# Shaping a helical minibinder against Rhizobium ClpS

This site on ClpS, the ATP-dependent Clp protease adapter protein from Rhizobium, mixes hydrophobic side chains with glutamates, a lysine and an arginine. A binder has to cover the greasy surface while leaving those charges either paired or in water.

The target sequence is: MANQVDLSPKTVTKPKVERPRLYKVLLHNDDYTPREFVVLVLKVVFRMGAETSQRVMMTAHRMGSCVVVVCTKDVAETKVKEAMDLAKEAAFPLLFTAEPEE

The starting 80-residue minibinder is: MKKKKKKIKEEYKKLKKELEKFAKKSNGKNKKLLKVLIKLIKEILEQLEYDDDDDEDEDDDLQEMLEILKWLFEMMEKKQ

Co-folded model of the target and the binder:
């Protein structure tokens, strides 16, 4: 008889906790929002440094959009809401979205 | 290091006062943008009150944001 090679780890004792799905936050290009405001939002809401915020803004300009961050759904939705509220309060059409990474 | 962060704080406070004064004279979209900038400065100052960390990268980031805020304010002043 072969040794026990078909051992399934027991996961029955785990609480009902699944790994959260990851979500991408996207910055979308528009022709009306000043790039300095876009950079400011990236730095304040998403805690980006100077180099990364400039690169993300320029990528969105060139490609139409750019991934800002990958995080859990709740964090992504909160960050999108924070960024979108700032844009709306400043009367800019700046758009951020969140979508599942997978 | 403490002197740099304290000086940066003072610049943010000064800019906030200037924005508030200008916002009273502003209407429409300029006033909306000014209120957003004032809100952001308030949040930055609140975080600085609780953060006693001497992080050179943080000081550089704070200075860069300050320059962006000043640029946006100057843009509004010139167009009004």
């Amino acid at each position: 008889m072969a040794n026990q090679v078909d051992l399934s780890p027991k996961t029955v004792t785990k609480p009902k906790v699944e790994r959260p799905r990851l979500y991408k936050v996207l910055l979308h290009n528009d022709d009306y929002t000043p790039r300095e405001f876009v950079v400011l939002v990236l730095k304040v809401v998403f805690r980006m440094g100077a180099e990364t915020s400039q690169r993300v803004m320029m990528t969105a300009h060139r490609m139409g959009s750019c991934v800002v961050v990958v995080c859990t759904k709740d964090v992504a939705e909160t960050k999108v809401k924070e960024a979108m509220d700032l844009a709306k309060e400043a009367a800019f059409p700046l758009l951020f979205t969140a979508e599942p990474e997978e | 290091m403490k002197k740099k962060k304290k000086k940066i704080k003072e610049e943010y406070k000064k800019l906030k006062k200037e924005l508030e004064k200008f916002a009273k004279k502003s209407n429409g979209k300029n006033k909306k943008l000014l209120k957003v900038l004032i809100k952001l400065i308030k949040e930055i100052l609140e975080q600085l009150e609780y953060d006693d960390d001497d992080d050179e990268d943080e000081d550089d980031d704070l200075q860069e944001m300050l320059e962006i805020l000043k640029w946006l304010f100057e843009m509004m002043e010139k167009k009004q």

Every structure and outcome here comes from computation, and nothing has been measured. Each round edits the best design so far, called the parent sequence, and is compared with it.

## Around target Lys43 and Glu89

Round 1 makes M65Q in the binder's third helix, where the methionine rests against target Lys43. The modelled interaction gets much weaker, with no reliable placement of the binder. Glutamine keeps most of methionine's length but ends in an amide, which may be costly to bury here.

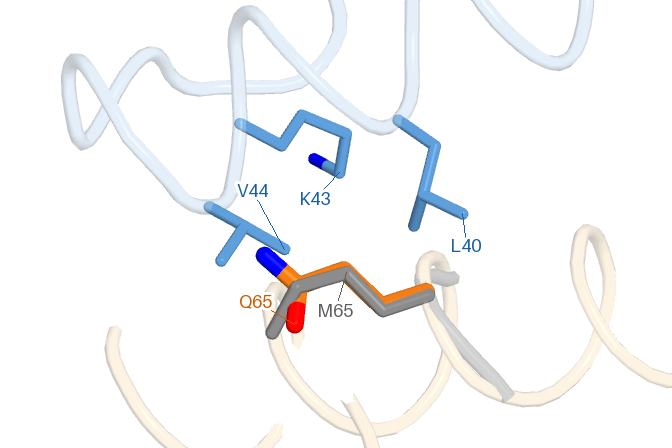
M65Q overlaid on the parent's pose, with the old side chain gray, the new one orange and target Leu40, Lys43 and Val44 blue. Throughout, dashed lines are the polar contacts of just the one model drawn; the description keeps to bonds found in a majority of the models.

Round 2 combines D61P and I68D. Binder Asp61 forms a salt bridge with target Lys43, and binder Ile68 lies against target Glu36, Leu40 and Lys43. The pair is predicted to impair binding severely, and no convincing complex forms. A lost salt bridge, a helical proline and a carboxylate beside target Glu36 could each contribute.

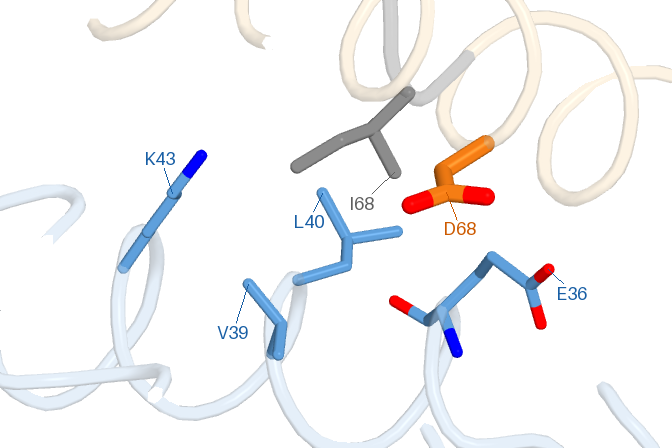
I68D among target Glu36, Val39, Leu40 and Lys43.

Round 3 tries K32Y in the binder's second helix, at a lysine that only grazes target Glu89, Ala90 and Ala91. Predicted binding is about the same, so the parent sequence stays. The binder shifts, with the tyrosine meeting target Asp85 and Leu86 and making a backbone hydrogen bond to target Glu89. Other hydrogen bonds appear, but some packing on target Phe37 and Leu40 disappears, so gains and losses may cancel.

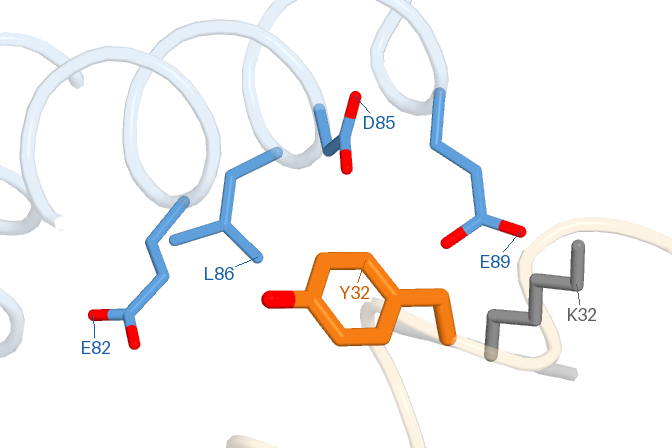
K32Y near target Glu82, Asp85, Leu86 and Glu89, with the old binder overlaid on the new pose.

Round 4 returns to the binder methionine lying on target Lys43, with M65S. The modelled interaction gets much stronger, and the edit is carried forward. Serine itself hardly reaches target Leu40 and Lys43, but binder Glu43 and Ile44 now meet target Val44, and binder Gln47 meets target Arg47. Removing bulk probably lets the second helix settle closer, which the longer glutamine would not allow.

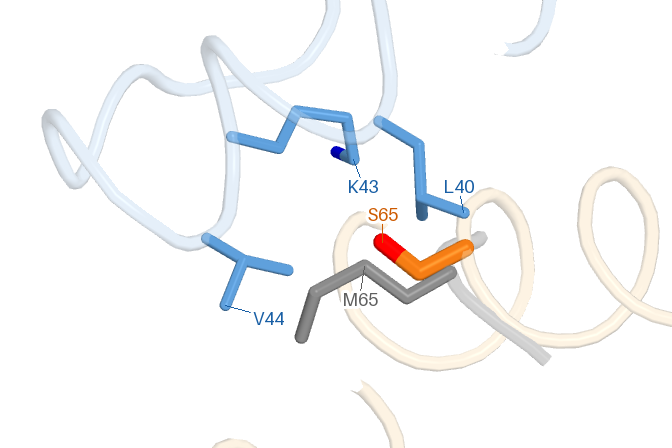
M65S beside target Leu40, Lys43 and Val44.

In round 5, K32T replaces the binder lysine that now just brushes target Glu89. This is predicted to weaken binding and is dropped. The threonine does hydrogen bond to the backbone of target Glu89, so the contacts do not explain the loss.

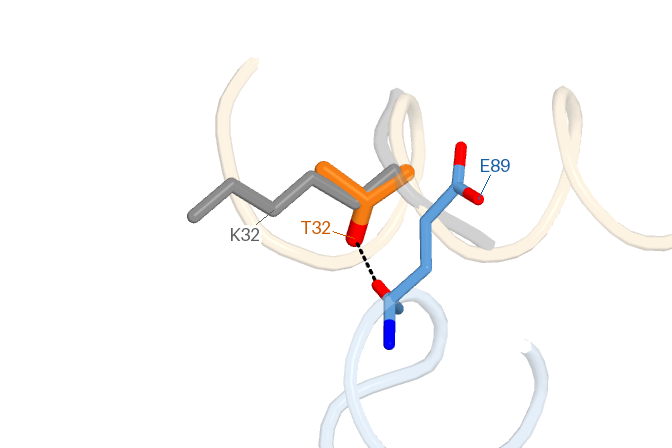
K32T next to target Glu89.

Round 6 makes S65D, at the binder serine in light contact with target Leu40 and Lys43. Predicted binding falls sharply, leaving no dependable pose. Aspartate is fairly small, but stripping water from its charge may cost more than the nearby lysine repays. Taken together, the variants suggest that this position needs to be both small and neutral.

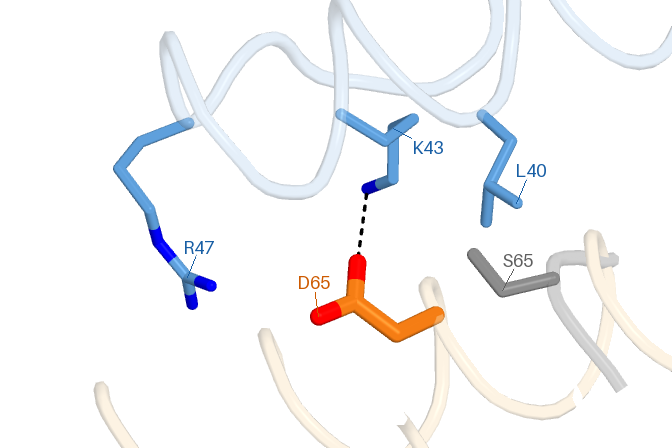
S65D with target Leu40, Lys43 and Arg47.

## The second helix over target Phe37

Round 7 pairs V36I with E43Y. Binder Val36 nestles among target Phe37, Leu86, Glu89 and Ala90, while binder Glu43 touches target Val44. The modelled interaction becomes far weaker, and the binder cannot be placed with confidence. Both edits add bulk, so crowding is plausible, though neither can be singled out.

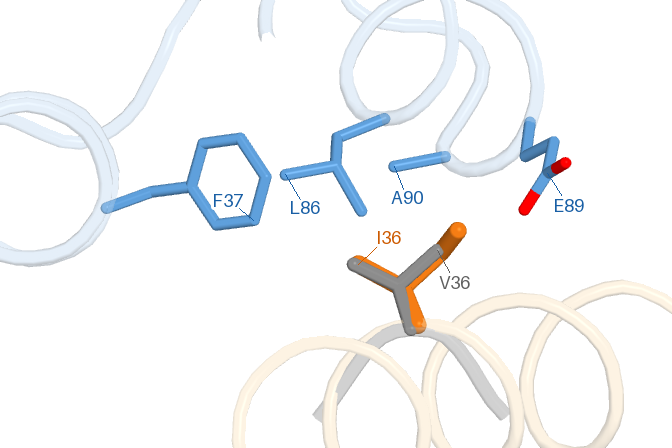
V36I among target Phe37, Leu86, Glu89 and Ala90.

Round 8 changes the same valine with V36H and adds L37P, at a binder leucine that skims target Leu40. Together they are predicted to weaken binding greatly, and no clear pose emerges. Histidine brings a polar ring into a mostly nonpolar spot, and proline removes a backbone hydrogen bond from the helix. Either might be enough.

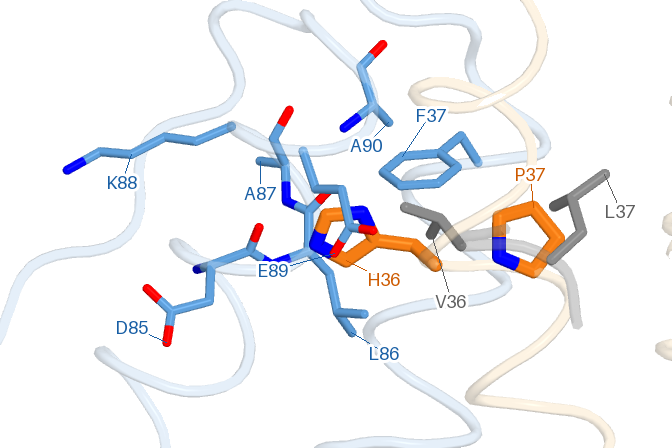
V36H and L37P overlaid on the parent's pose, near target Phe37 and the stretch from Asp85 to Ala90.

## The third helix along target Glu36, Leu40 and Lys43

Round 9 introduces W71F where the binder's tryptophan leans on target Glu36. The edit is predicted to improve binding and joins M65S in the parent sequence. Phenylalanine touches the same glutamate, so the contacts offer no clear explanation, although the smaller ring may fit more easily.

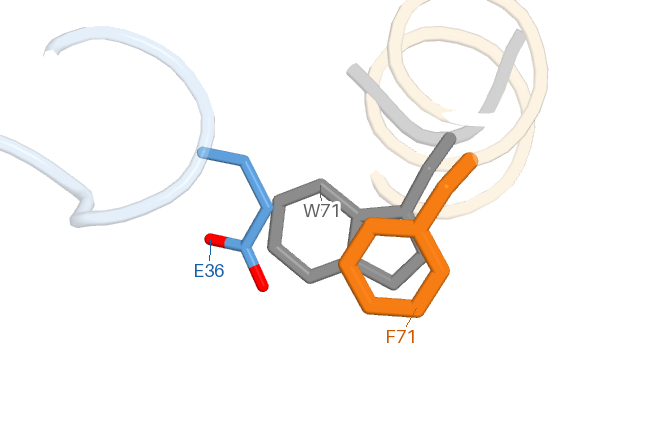
W71F against target Glu36.

Round 10 brings E64A and L69Y. Binder Glu64 forms a salt bridge with target Lys43 and touches target Ala50, and binder Leu69 sits on target Leu40. The modelled interaction gets much weaker, with no trustworthy arrangement of the chains. The cause could be the missing charge pair, a tyrosine too large for the leucine's space, or both.

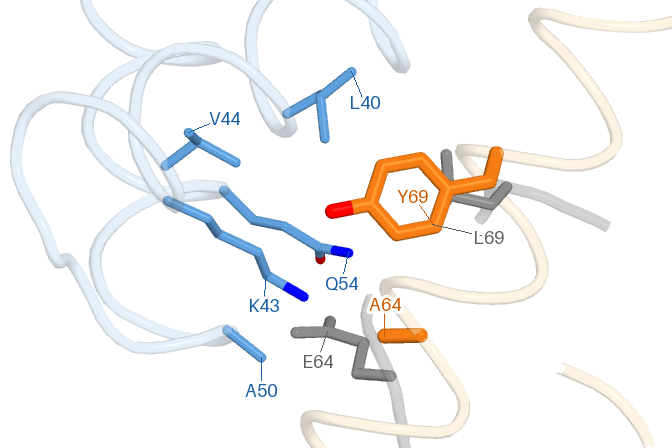
E64A and L69Y with target Leu40, Lys43, Val44, Ala50 and Gln54.

Round 11 edits that salt-bridging glutamate alone, with E64Q. Predicted binding is essentially unchanged, and the parent sequence keeps glutamate. Glutamine hydrogen bonds to target Lys43 and still touches target Ala50, suggesting that a polar partner of the right length can serve without a formal charge.

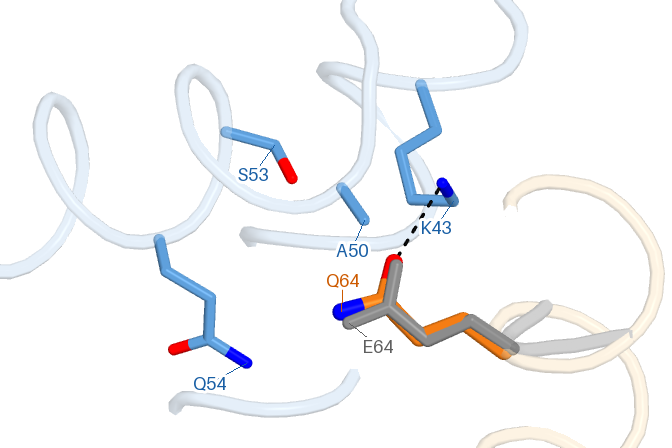
E64Q near target Lys43, Ala50, Ser53 and Gln54.

In round 12, F71L replaces the binder ring that lies against target Glu36. The modelled interaction holds about level, and phenylalanine stays. Leucine makes the same contact, so a medium-sized hydrophobic group seems sufficient, aromatic or not.

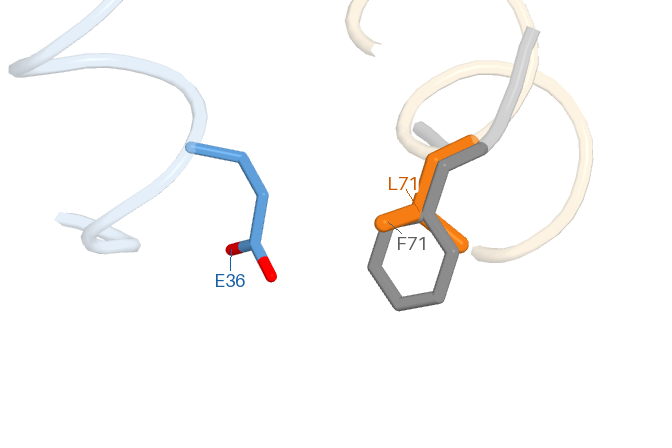
F71L beside target Glu36.

Round 13 makes L72A at the neighboring binder leucine, which also contacts target Glu36. This is predicted to impair binding heavily, and the model finds no settled pose. Alanine probably leaves a gap where leucine covers the target surface. Even a glutamate has methylene groups that offer useful nonpolar packing.

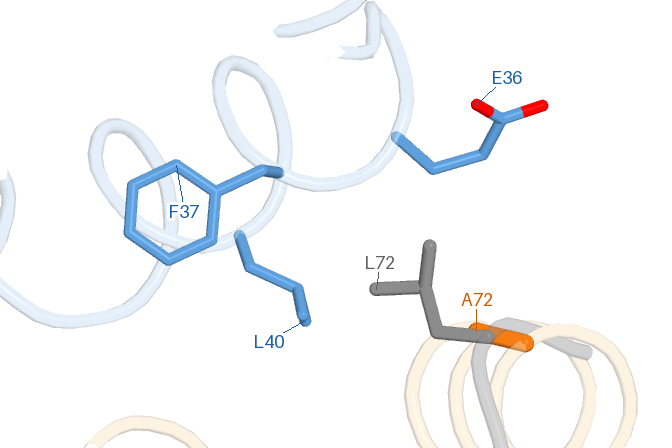
L72A overlaid on the parent's pose, with target Glu36, Phe37 and Leu40.

Round 14 tests F71P, again at the binder phenylalanine on target Glu36. The modelled interaction weakens greatly. Proline keeps no consistent contact with the target and may also distort the helix, a problem that tryptophan, phenylalanine and leucine do not pose.

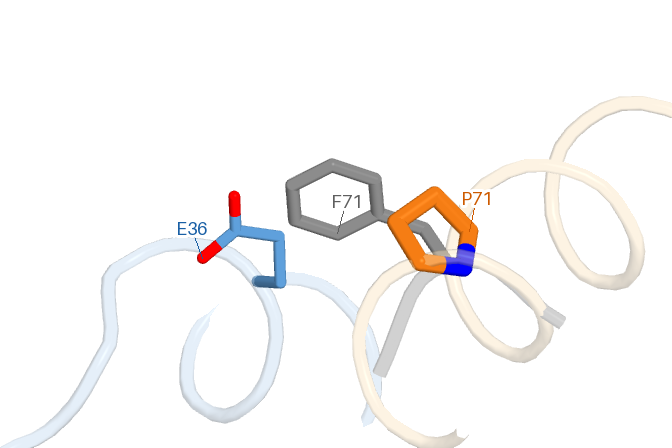
F71P near target Glu36.

## The hydrophobic patch around target Leu40

Round 15 applies L40D to binder Leu40, which lies against the target's own Leu40, Val44 and Leu86. Predicted binding is far weaker, and no credible complex remains. The likely reason is that a carboxylate among these hydrocarbon side chains loses its water and gains no partner.

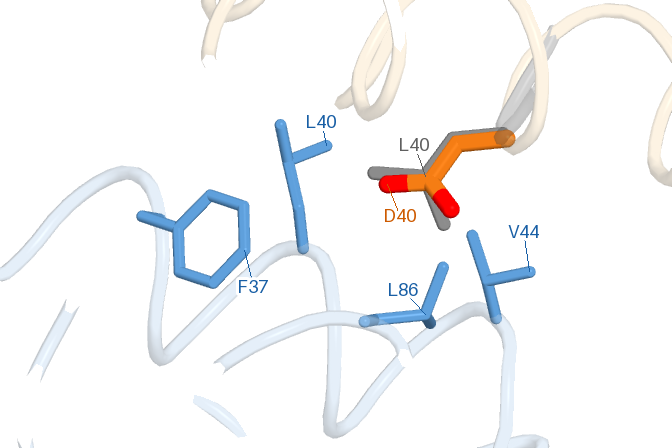
L40D overlaid on the parent's pose, among target Phe37, Leu40, Val44 and Leu86.

Round 16 puts L40V at the same binder position, facing the same cluster. It is predicted to weaken binding, though less than aspartate, and leucine stays. Valine retains only the contact with target Leu40. Binder Met75 picks up target Pro34, but binder Val36 loses target Leu86, and binder Glu43 and Ile44 lose target Val44. The position appears to need reach as well as hydrophobicity.

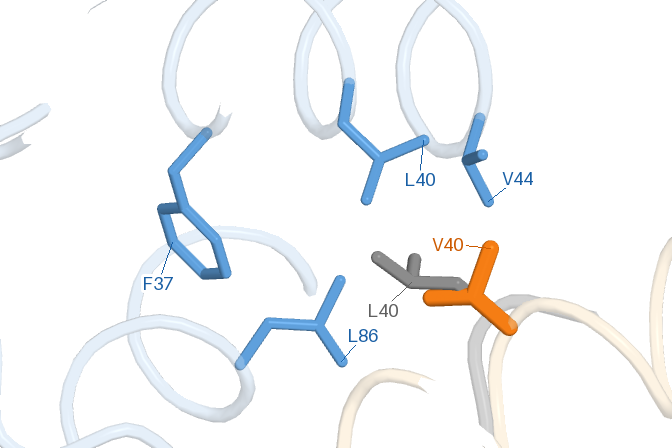
L40V with target Phe37, Leu40, Val44 and Leu86.

Round 17 combines L33K and I68L. Binder Leu33 touches target Phe37 and Phe92, while binder Ile68 touches target Glu36, Val39 and Leu40. The modelled interaction gets stronger, and both edits enter the parent sequence.

Binder Lys33 lies along target Ala90 and Phe92 and hydrogen bonds to that alanine's backbone. Binder Leu68 keeps the isoleucine's partners, and binder Leu72 gains target Pro34 and Phe37. Lysine may suit this edge because its carbon chain can pack while its tip donates a hydrogen bond, and leucine's different branching may help seat the third helix. Neither edit is tested alone, so the gain belongs to the pair.

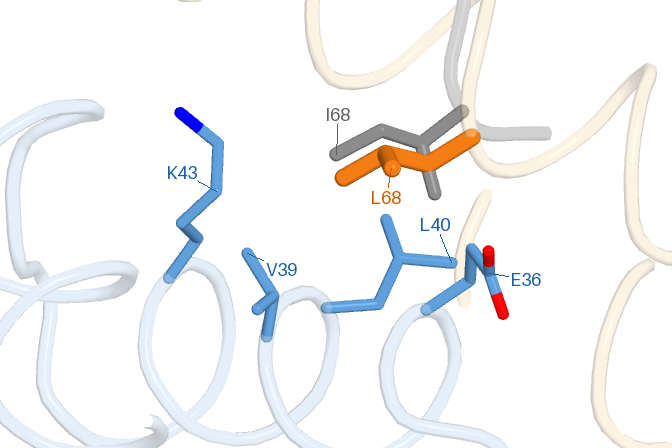
I68L against target Glu36, Val39, Leu40 and Lys43.

## The polar rim

Round 18 makes K39A and E64R. Binder Lys39 forms a salt bridge with target Glu89, while binder Glu64 pairs with target Lys43, touches target Ala50 and hydrogen bonds to target Gln54. The combination is predicted to impair binding severely and yields no reliable pose. It removes both charge pairs and puts a positive group near target Lys43, so electrostatics is a likely cause, though each edit's share is unknown.

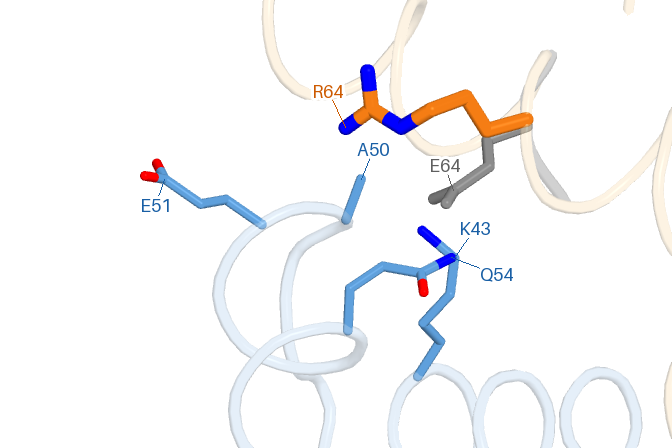
E64R overlaid on the parent's pose, near target Lys43, Ala50, Glu51 and Gln54.

Round 19 pairs K32P with E74A. Binder Lys32 only brushes target Glu89, and binder Glu74 has no lasting contact with the target. The modelled interaction is about as strong as before, and the parent sequence is retained. Proline likewise grazes target Glu89, and alanine stays out of the interface. Both positions seem peripheral, and this part of the second helix apparently accommodates a proline.

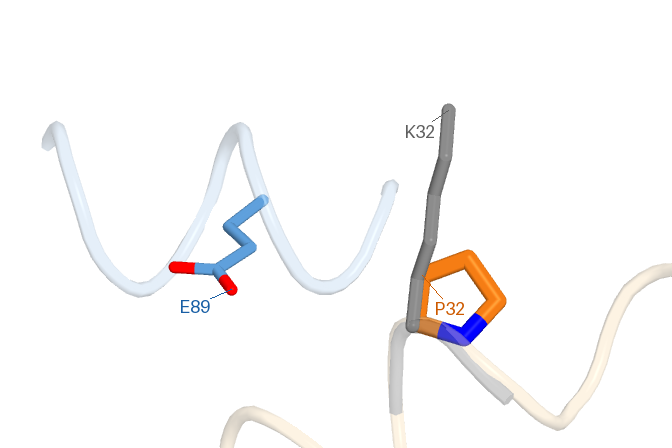
K32P beside target Glu89.

## What the predictions favor at this site

The best design overall comes from round 17. It carries L33K, M65S, I68L and W71F, and is predicted to bind much more strongly than the starting design.

Its sequence is: MKKKKKKIKEEYKKLKKELEKFAKKSNGKNKKKLKVLIKLIKEILEQLEYDDDDDEDEDDDLQESLELLKFLFEMMEKKQ

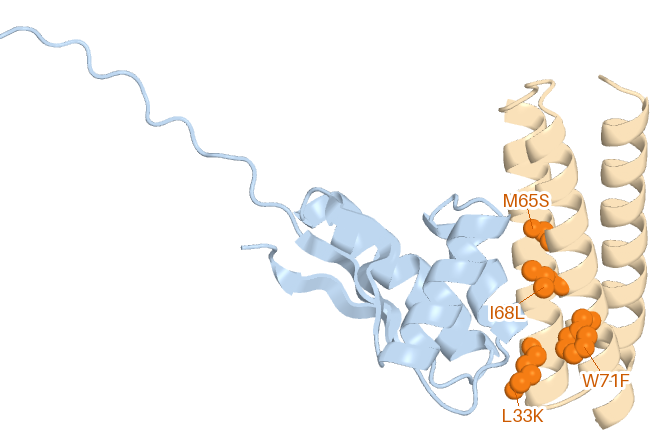
The whole final complex, with the target pale blue, the binder pale orange and the side chains that differ from the start as orange spheres.

The predictions favor a closely fitted nonpolar face built from two helices. On the second, binder Val36 covers target Phe37 and Leu86, and binder Leu40 reaches target Leu40 and Val44. On the third, binder Leu68, Leu69 and Leu72 cover the target surface from Pro34 to Leu40. Single edits support keeping leucine's reach at binder positions 40 and 72, whereas the evidence for 36, 68 and 69 comes from contacts and paired edits.

Elsewhere, less bulk is favored. Binder position 65 does best with small, neutral serine, and position 71 with phenylalanine or leucine in place of tryptophan. Around the rim, the favored arrangement has binder Lys33 reaching the backbone of target Ala90, binder Lys39 opposite target Glu89, and glutamate or glutamine at binder position 64 opposite target Lys43.

The predictions argue against carboxylates facing the hydrophobic patch, shortened core leucines, a long side chain at binder position 65, proline in place of a packing residue, and giving up both rim salt bridges together. They also show no benefit from extra hydrogen bonds at binder position 32, so a new edge contact is best judged by what happens across the whole interface.